# Substitutions in a nanobody against a DUF190 domain-containing protein

The target is a DUF190 domain-containing protein from Cyanophyceae.

Target sequence: MKVWKQLSIYTSEGSRLGTRALHTAMIATALEQGLYSAIAVKSMEGFGPQMAIPTANHMALDSDLPIEVRIIDEPERINEFLASQRDTLGTCVVVLRDIEIFWAPQS

Starting nanobody (VHH), numbered sequentially along the chain: QVQLQESGGGLVQAGGSLRLSCAVSGITFSTAVMYWYRQAPGKQRELVAIITSSGSTTYADSAKGRFTISRDNTKNTVYLQMDNLKPEDTAVYYCNAFFLGDDYWGQGTQVTVSS

The two are predicted to dock like this:
């Protein structure tokens, strides 16, 4: 049985790293480091520590919706990514969980 | 419980060499990213060297060319080889492990470089 890690980084549509959206930069970095998979998941509605509730339904104003970046790989790869991105991630809620890999195609 | 134990510090004359060791238990050492920091009296702690789980290394400018970080995953130990030591290198040297979101610290080992 293979146990990997899922890394979940909670950010928002409007979060930036320089000229790029933060989630786009995170996915690009994950790809450059050779991580197995990275996706961005846009929420319909939610809030975080900022105590604001942006929502996609009935949206007239602020559409800075929460985005979850999900990255999966073996523990050492995830740990290296976390270590390398400490400064960038310092403003994000970051969640780490064990996952059991049933089937992982090689590329 | 996680333990990091530094050793190898001591008194050495300028131009000399020391090898620091840090033995790690209580985590999966091969997953950890390992760091050496140092803190001189009256100064802030500063990064000296990094070694990733894959073996990639990074050095502070003050350490480049003189210090070498290495690891032995079979012994759960990280090393800092310090050559051509200078009085400015006098500090308490700390081992640090980053493991799945947590930082673990050793107690430190004193390095004193006399002129």
């Amino acid at each position: 049985m293979k146990v990997w890690k899922q890394l979940s980084i909670y950010t928002s549509e409007g979060s930036r790293l320089g000229t790029r959206a933060l989630h786009t930069a995170m996915i690009a970095t994950a790809l450059e480091q050779g991580l197995y998979s990275a996706i961005a998941v846009k929420s319909m509605e939610g809030f975080g520590p900022q105590m604001a509730i942006p929502t996609a339904n009935h949206m007239a104003l602020d559409s800075d919706l929460p985005i979850e970046v999900r990255i999966i790989d073996e523990p050492e790869r995830i740990n290296e990514f976390l270590a390398s991105q400490r400064d960038t991630l310092g403003t994000c809620v970051v969640v780490l969980r064990d996952i059991e890999i049933f089937w992982a195609p090689q590329s | 419980q996680v333990q990091l134990q530094e050793s190898g510090g001591g008194l050495v004359q300028a131009g000399g060499s020391l090898r620091l060791s840090c033995a790690v238990s209580g985590i999966t050492f091969s997953t950890a990213v390992m760091y050496w920091y140092r803190q001189a009296p009256g100064k802030q702690r500063e990064l000296v060297a990094i070694i990733t789980s894959s073996g990639s290394t990074t050095y502070a400018d003050s350490a480049k060319g003189r210090f070498t970080i290495s690891r032995d995953n079979t012994k759960n130990t990280v090393y800092l080889q310090m050559d051509n030591l200078k009085p400015e290198d006098t500090a308490v040297y700390y081992c640090n492990a980053f493991f799945l979101g947590d930082d673990y610290w050793g107690q430190g080992t004193q390095v004193t470089v006399s002129s």

All structures and effects on binding are computed predictions rather than measurements.

## Step 1: Leucine in place of Ala32

The binder with leucine in place of Ala32, in CDR1, is predicted to outbind the starting design. Both residues only graze target Asn79, but nearby contacts shift: binder Phe99 now rests against Asn79, while binder Thr31 stops packing against target Pro75 and Asn79. The larger aliphatic side chain may therefore act indirectly, by adjusting the loops. This variant becomes the working design.

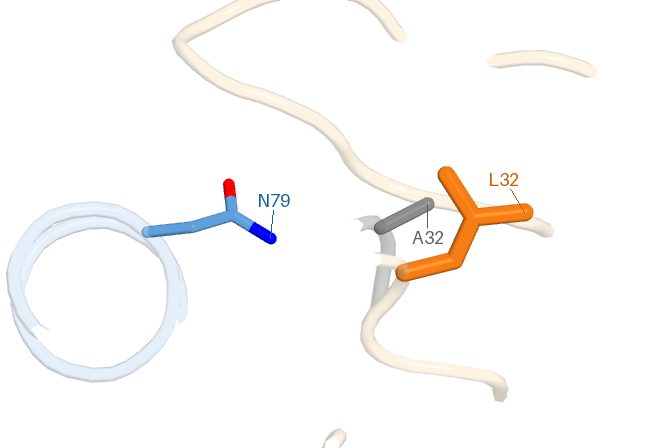
Leucine in place of Ala32 beside target Asn79, with the old side chain gray, the new one orange and the target blue. Each close-up shows one of several predicted models, with close polar atoms joined by dashes; the text goes by what most predictions agree on, which may be fewer bonds.

## Step 2: Arginine in place of Thr31, tryptophan in place of Leu100

Binding is modelled for arginine at 31 and tryptophan at 100, which together hurt it severely. In the working design, both positions hydrogen-bond to target Asn79 through their backbones, and Leu100, in CDR3, lies against target Asn79 and Leu96. The variant cannot be placed reliably on the target. Either bulky side chain could be responsible, and neither is kept.

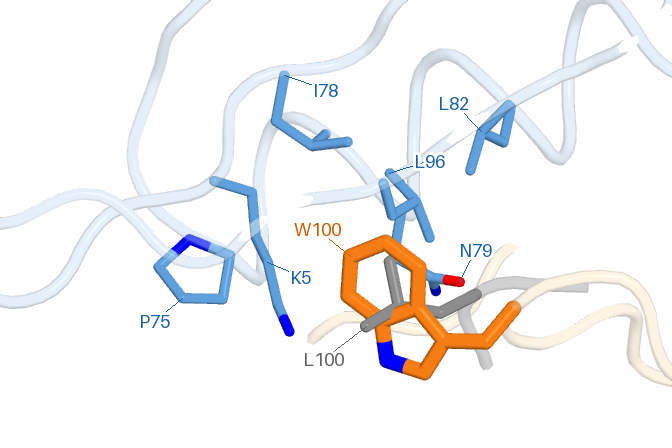
Tryptophan in place of Leu100, among target Lys5, Pro75, Ile78, Asn79, Leu82 and Leu96.

## Step 3: Glutamine in place of Phe99

Glutamine at CDR3 position 99 is expected to render the binder far less potent at binding than the working design. Phe99 leans on target Asn79, whereas the glutamine variant has no dependable binding geometry. A flexible polar side chain may fail to support the loop as the ring does, and Phe99 stays.

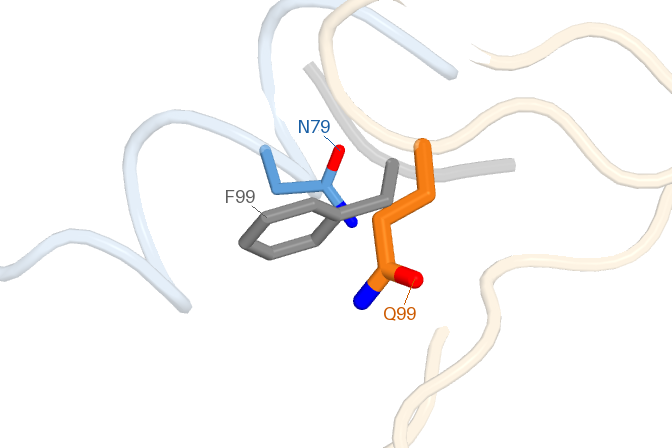
Glutamine in place of Phe99, next to target Asn79.

## Step 4: Tyrosine in place of Phe98, glutamate in place of Leu100

With tyrosine at 98 and glutamate at 100, predicted affinity is sharply down. Phe98, in CDR3, lies along a target helix against Asn79, Leu82, Ala83 and Arg86, and its backbone hydrogen-bonds to Asn79. The variant yields no credible complex and is dropped. Burying a hydroxyl against the helix, or a charge beside target Leu96, could each be costly.

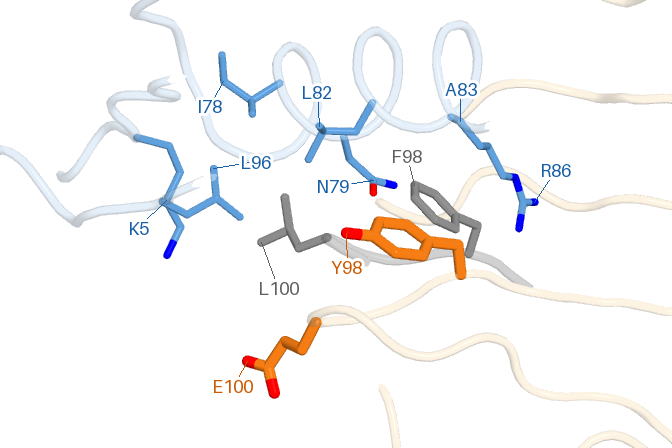
Tyrosine at 98 and glutamate at 100, overlaid on the earlier pose near target Asn79, Leu82, Arg86 and Leu96.

## Step 5: Valine in place of Thr31

As for valine at 31, the binder is predicted to hold the target about as tightly as the working design. Valine, similar to threonine in shape, preserves the backbone hydrogen bond to target Asn79 and adds packing against target Glu76. That contact brings no evident benefit, so the working design is unchanged.

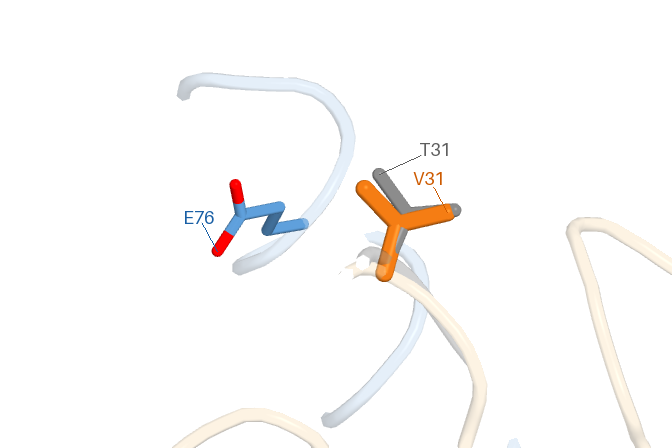
Valine in place of Thr31, beside target Glu76.

## Step 6: Methionine in place of Thr31, arginine in place of Phe98

The binder with methionine at 31 and arginine at 98 is predicted to underperform the working design by a wide margin. Both original residues make backbone hydrogen bonds to target Asn79, but the variant's placement is uncertain. Arginine would bring positive charge near target Leu82 and Arg86, a plausible penalty, although methionine may contribute. Both are discarded.

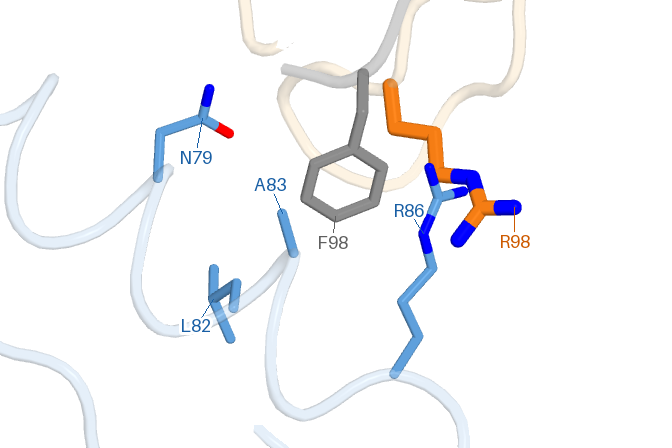
Arginine in place of Phe98, overlaid on the earlier pose with target Asn79, Leu82, Ala83 and Arg86.

## Step 7: Arginine in place of Phe99

Binding is computed for arginine at 99, which greatly weakens it. The ring that meets target Asn79 is removed, and no reliable complex emerges. Together with the glutamine result, this suggests a need for a hydrophobic or aromatic residue, and phenylalanine is retained.

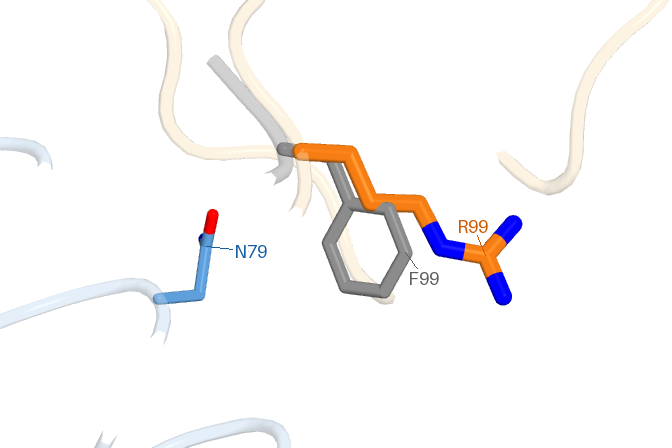
Arginine in place of Phe99, next to target Asn79.

## Step 8: Isoleucine in place of Val33, arginine in place of Thr52

Isoleucine at 33 in CDR1 and arginine at 52 in CDR2 are expected to make binding weaker than in the working design. Both positions still touch target Glu80, but residue 33 trades target Ala83 for Asn79. Binder Ser54 loses its hydrogen bonds to Glu80, and binder Tyr35 its packing against target Arg86. Added bulk at either site may displace CDR2, and the pair is set aside.

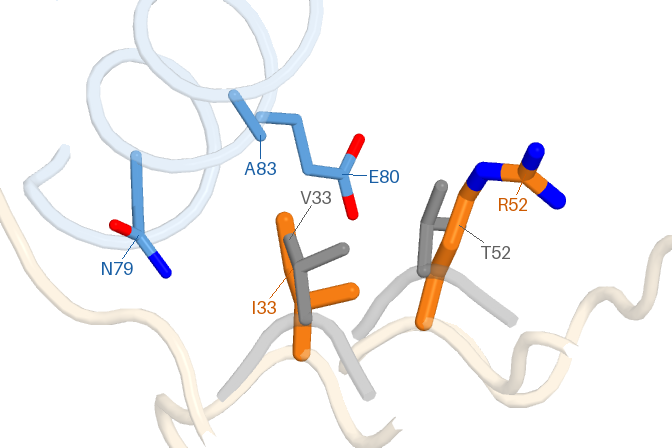
Isoleucine at 33 and arginine at 52, with target Asn79, Glu80 and Ala83.

## Step 9: Methionine in place of Leu32

With methionine at 32, predicted affinity goes down. Like leucine, it scarcely reaches target Asn79. Binder Tyr35 gains a hydrogen bond to the backbone of target Ala83, but binder Ser53 loses its backbone hydrogen bond to target Glu80, and binder Phe98 its packing against Asn79. The effect again appears indirect, and leucine stays.

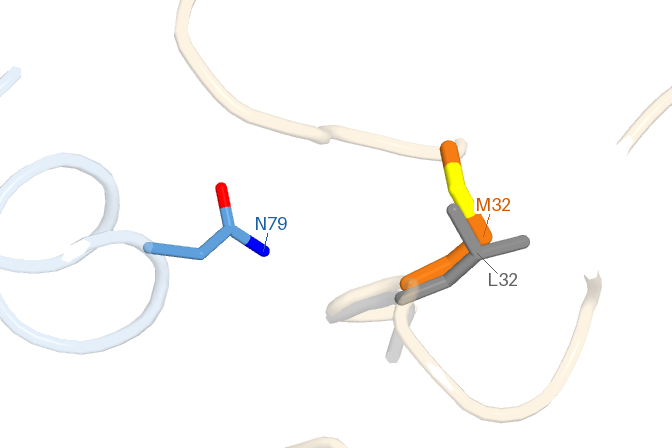
Methionine in place of Leu32, near target Asn79.

## Step 10: Leucine in place of Phe98, phenylalanine in place of Leu100

For leucine at 98 with phenylalanine at 100, the prediction is much looser binding. The original residues cover target Asn79, Leu82, Ala83, Arg86 and Leu96, whereas the swapped pair gives no trustworthy arrangement and is not adopted. Since composition is unchanged, the placement of each shape seems to matter beyond overall hydrophobicity.

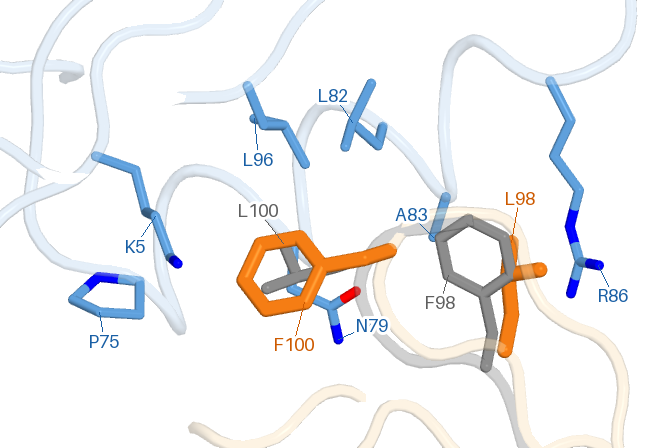
Leucine at 98 and phenylalanine at 100, overlaid on the earlier pose near target Asn79, Leu82, Arg86 and Leu96.

## Step 11: Threonine in place of Asp103

The binder with threonine at CDR3 position 103 underperforms the working design in predicted binding. Asp103 forms a salt bridge with target Arg86, which neutral threonine only brushes. Loss of the charge pair is the likely cause, and aspartate is kept.

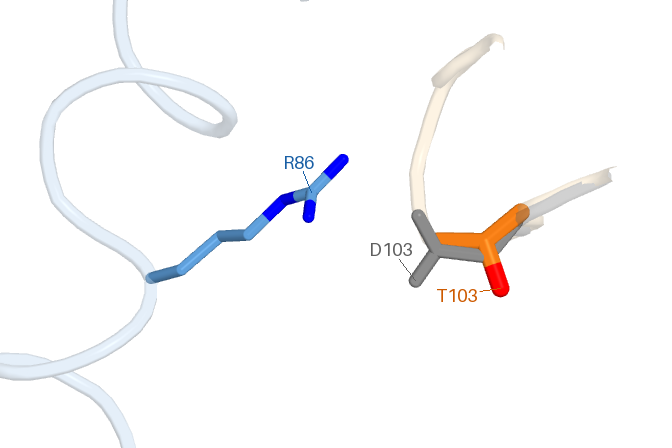
Threonine in place of Asp103, beside target Arg86.

## Step 12: Tyrosine in place of Leu32

Binding is modelled for tyrosine at 32, which hurts it badly. Leu32 has little direct contact with target Asn79, yet the tyrosine variant finds no well-defined position on the target. A large, rigid ring may distort CDR1, although the contacts do not establish this. Leucine remains.

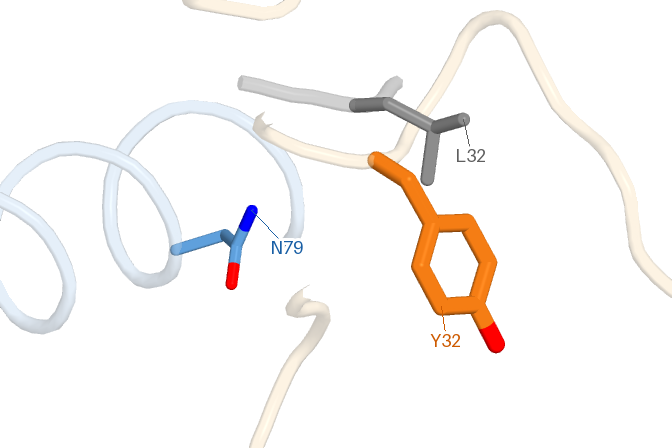
Tyrosine in place of Leu32, near target Asn79.

## Step 13: Valine in place of Thr31, phenylalanine in place of Leu100

Valine at 31 and phenylalanine at 100 are expected to render the binder more potent at binding than the working design. Phe100 keeps leucine's contacts with target Asn79 and Leu96 and also reaches target Lys5, Pro75 and Ile78. Val31 packs against target Glu76 and Asn79, and both backbones still hydrogen-bond to Asn79. Binder Tyr35 and Phe99 lose their packing against target Arg86 and Asn79, respectively.

Because valine alone is neutral in step 5, the gain probably comes from the ring filling the space between the target's helix and strands, perhaps with help from valine. This also casts suspicion on Leu98 in step 10. Both substitutions enter the working design.

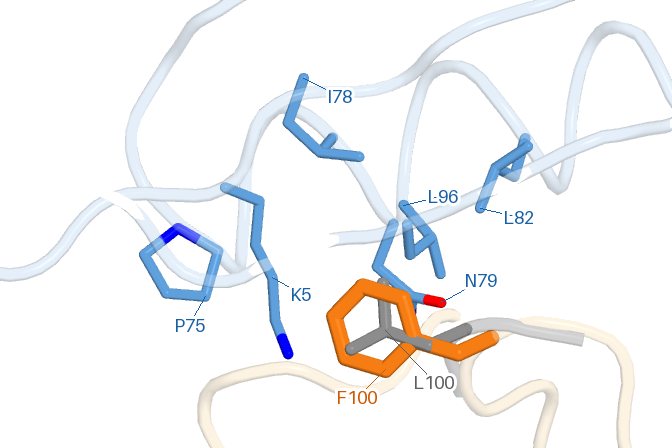
Phenylalanine in place of Leu100, among target Lys5, Pro75, Ile78, Asn79, Leu82 and Leu96.

## Step 14: Glycine in place of Ser54, leucine in place of Phe100

With glycine at CDR2 position 54 and leucine back at 100, predicted affinity falls steeply. Glycine keeps the backbone hydrogen bond to target Glu80 but lacks serine's hydroxyl bond. Leucine gives up target Lys5, Pro75 and Ile78, and binder Val31 no longer packs against target Asn79. Restored packing by binder Tyr35 and Phe99 apparently cannot compensate, and the pair is dropped.

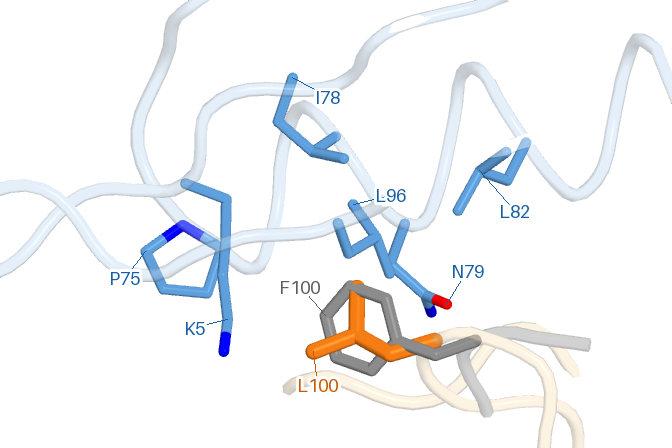
Leucine in place of Phe100, among target Lys5, Pro75, Ile78, Asn79, Leu82 and Leu96.

## Step 15: Leucine in place of Val31, glutamine in place of Leu32

As for leucine at 31 with glutamine at 32, the binder is predicted to bind far more loosely. Val31 sits against target Glu76 and Asn79, with Leu32 at the margin, but the variant's contacts cannot be assigned with confidence. Extra length at 31 or polarity at 32 could unsettle CDR1. Neither is carried forward.

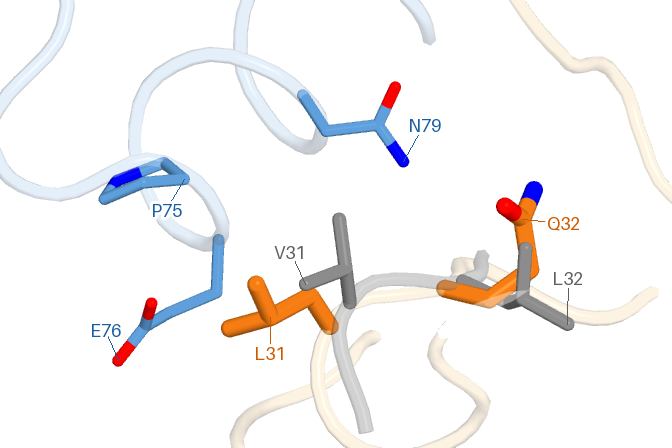
Leucine at 31 and glutamine at 32, overlaid on the earlier pose with target Pro75, Glu76 and Asn79.

## Step 16: Threonine in place of Val31 and Ser53

The binder with threonine at both 31 and 53 is predicted to underperform the working design. Residue 31 loses its packing against target Asn79. In CDR2, Thr53 keeps a side-chain hydrogen bond to target Glu80 but loses the backbone one, and its packing moves to target Glu76. Binder Ser54 also loses its side-chain bond to Glu80. The added methyl at 53 may crowd this network, though its effect is not isolated. The working design stands.

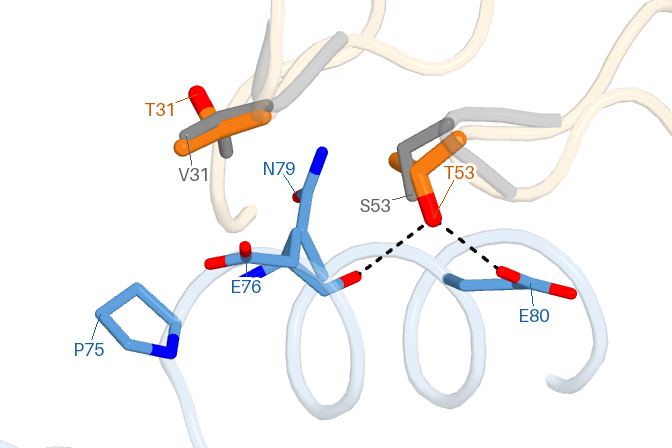
Threonine at 31 and 53, with target Pro75, Glu76, Asn79 and Glu80.

## Step 17: Serine in place of Val33

Binding is computed for serine at 33, which strongly impairs it. Val33 rests against target Glu80 and Ala83, whereas the serine variant has no convincing bound arrangement. A small polar group probably cannot replace that nonpolar packing against the helix, and valine stays.

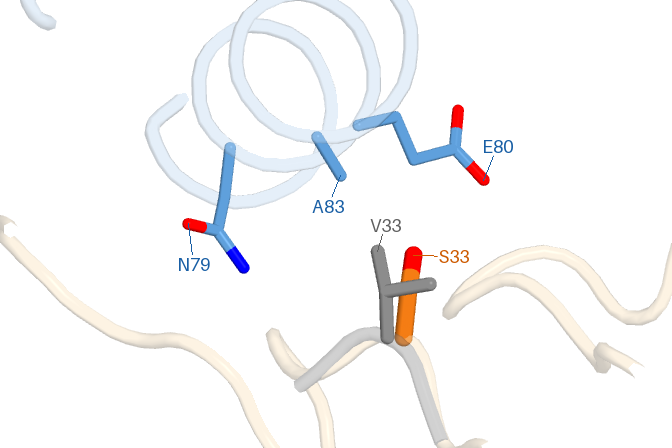
Serine in place of Val33, overlaid on the earlier pose with target Asn79, Glu80 and Ala83.

## Step 18: Tyrosine in place of Thr52

Tyrosine at 52 is expected to leave binding about as strong as in the working design. It gives up threonine's hydrogen bond to target Glu80, still packs against that residue, and extends to target Ser84. The new contact may offset the lost bond, and threonine is retained.

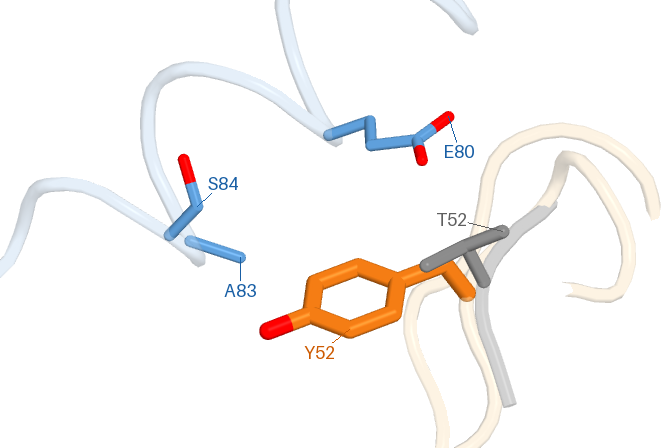
Tyrosine in place of Thr52, with target Glu80, Ala83 and Ser84.

## Step 19: Threonine in place of Ser53, aspartate in place of Phe99

With threonine at 53 and aspartate at 99, predicted affinity is far lower. As in step 16, target Glu80 loses hydrogen bonds from the backbone of binder residue 53 and the side chain of Ser54, and binder residue 31 loses packing against target Asn79. Aspartate, like Phe99 in this design, only skims Asn79, so contacts do not explain the larger drop. The ring may instead help shape CDR3. Neither substitution is kept.

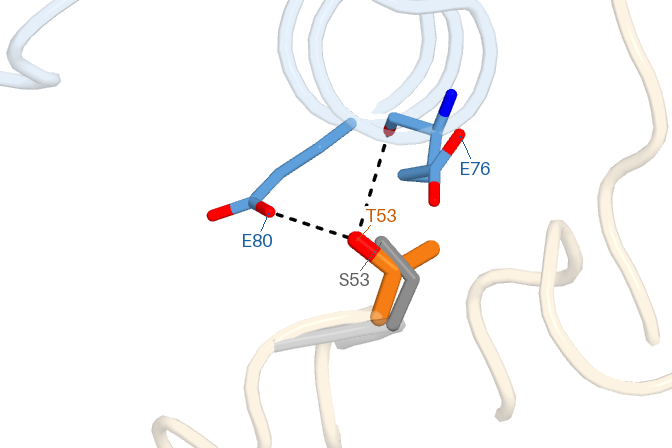
Threonine in place of Ser53, beside target Glu76 and Glu80.

## The final design and what the target favors

The best design carries valine in place of Thr31, leucine in place of Ala32 and phenylalanine in place of Leu100. It is predicted to bind far better than the starting nanobody, with moderate confidence in the modelled interface.

Final sequence: QVQLQESGGGLVQAGGSLRLSCAVSGITFSVLVMYWYRQAPGKQRELVAIITSSGSTTYADSAKGRFTISRDNTKNTVYLQMDNLKPEDTAVYYCNAFFFGDDYWGQGTQVTVSS

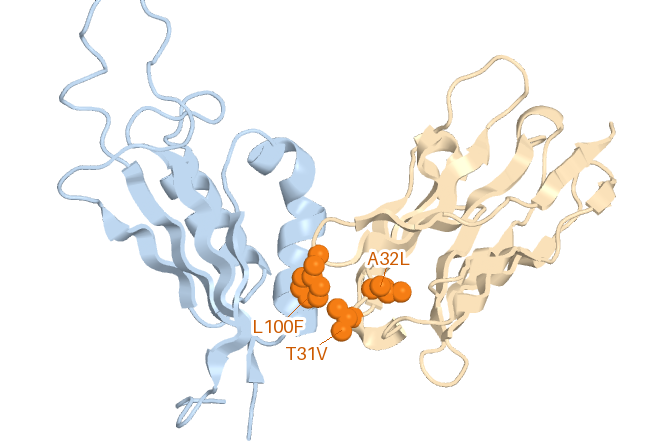
The final complex, with the target pale blue, the binder pale orange and the side chains of Val31, Leu32 and Phe100 as orange spheres.

The predictions favor a binder that covers the target's helical face from Pro75 to Arg86 and reaches Lys5 and Leu96 on the strands. Phenylalanines at binder positions 98 and 100 and valine at 33 supply much of the packing, while the backbones of 31, 98 and 100 hydrogen-bond to target Asn79. Small hydroxyl side chains at 53 and 54 suit target Glu80, and target Arg86 pairs with binder Asp103 and hydrogen-bonds to binder Tyr35.

The binder's Leu32 and Phe99 are favored despite little direct contact, probably as loop supports. Position 31 tolerates threonine or valine, and position 52 threonine or tyrosine. The predictions disfavor polar or charged residues at 99, serine at 33, methionine or tyrosine at 32, and loss of the acid at 103. They also argue against replacing Phe98, Ser53 or Ser54, or placing tryptophan or glutamate at 100, although that evidence comes only from paired substitutions.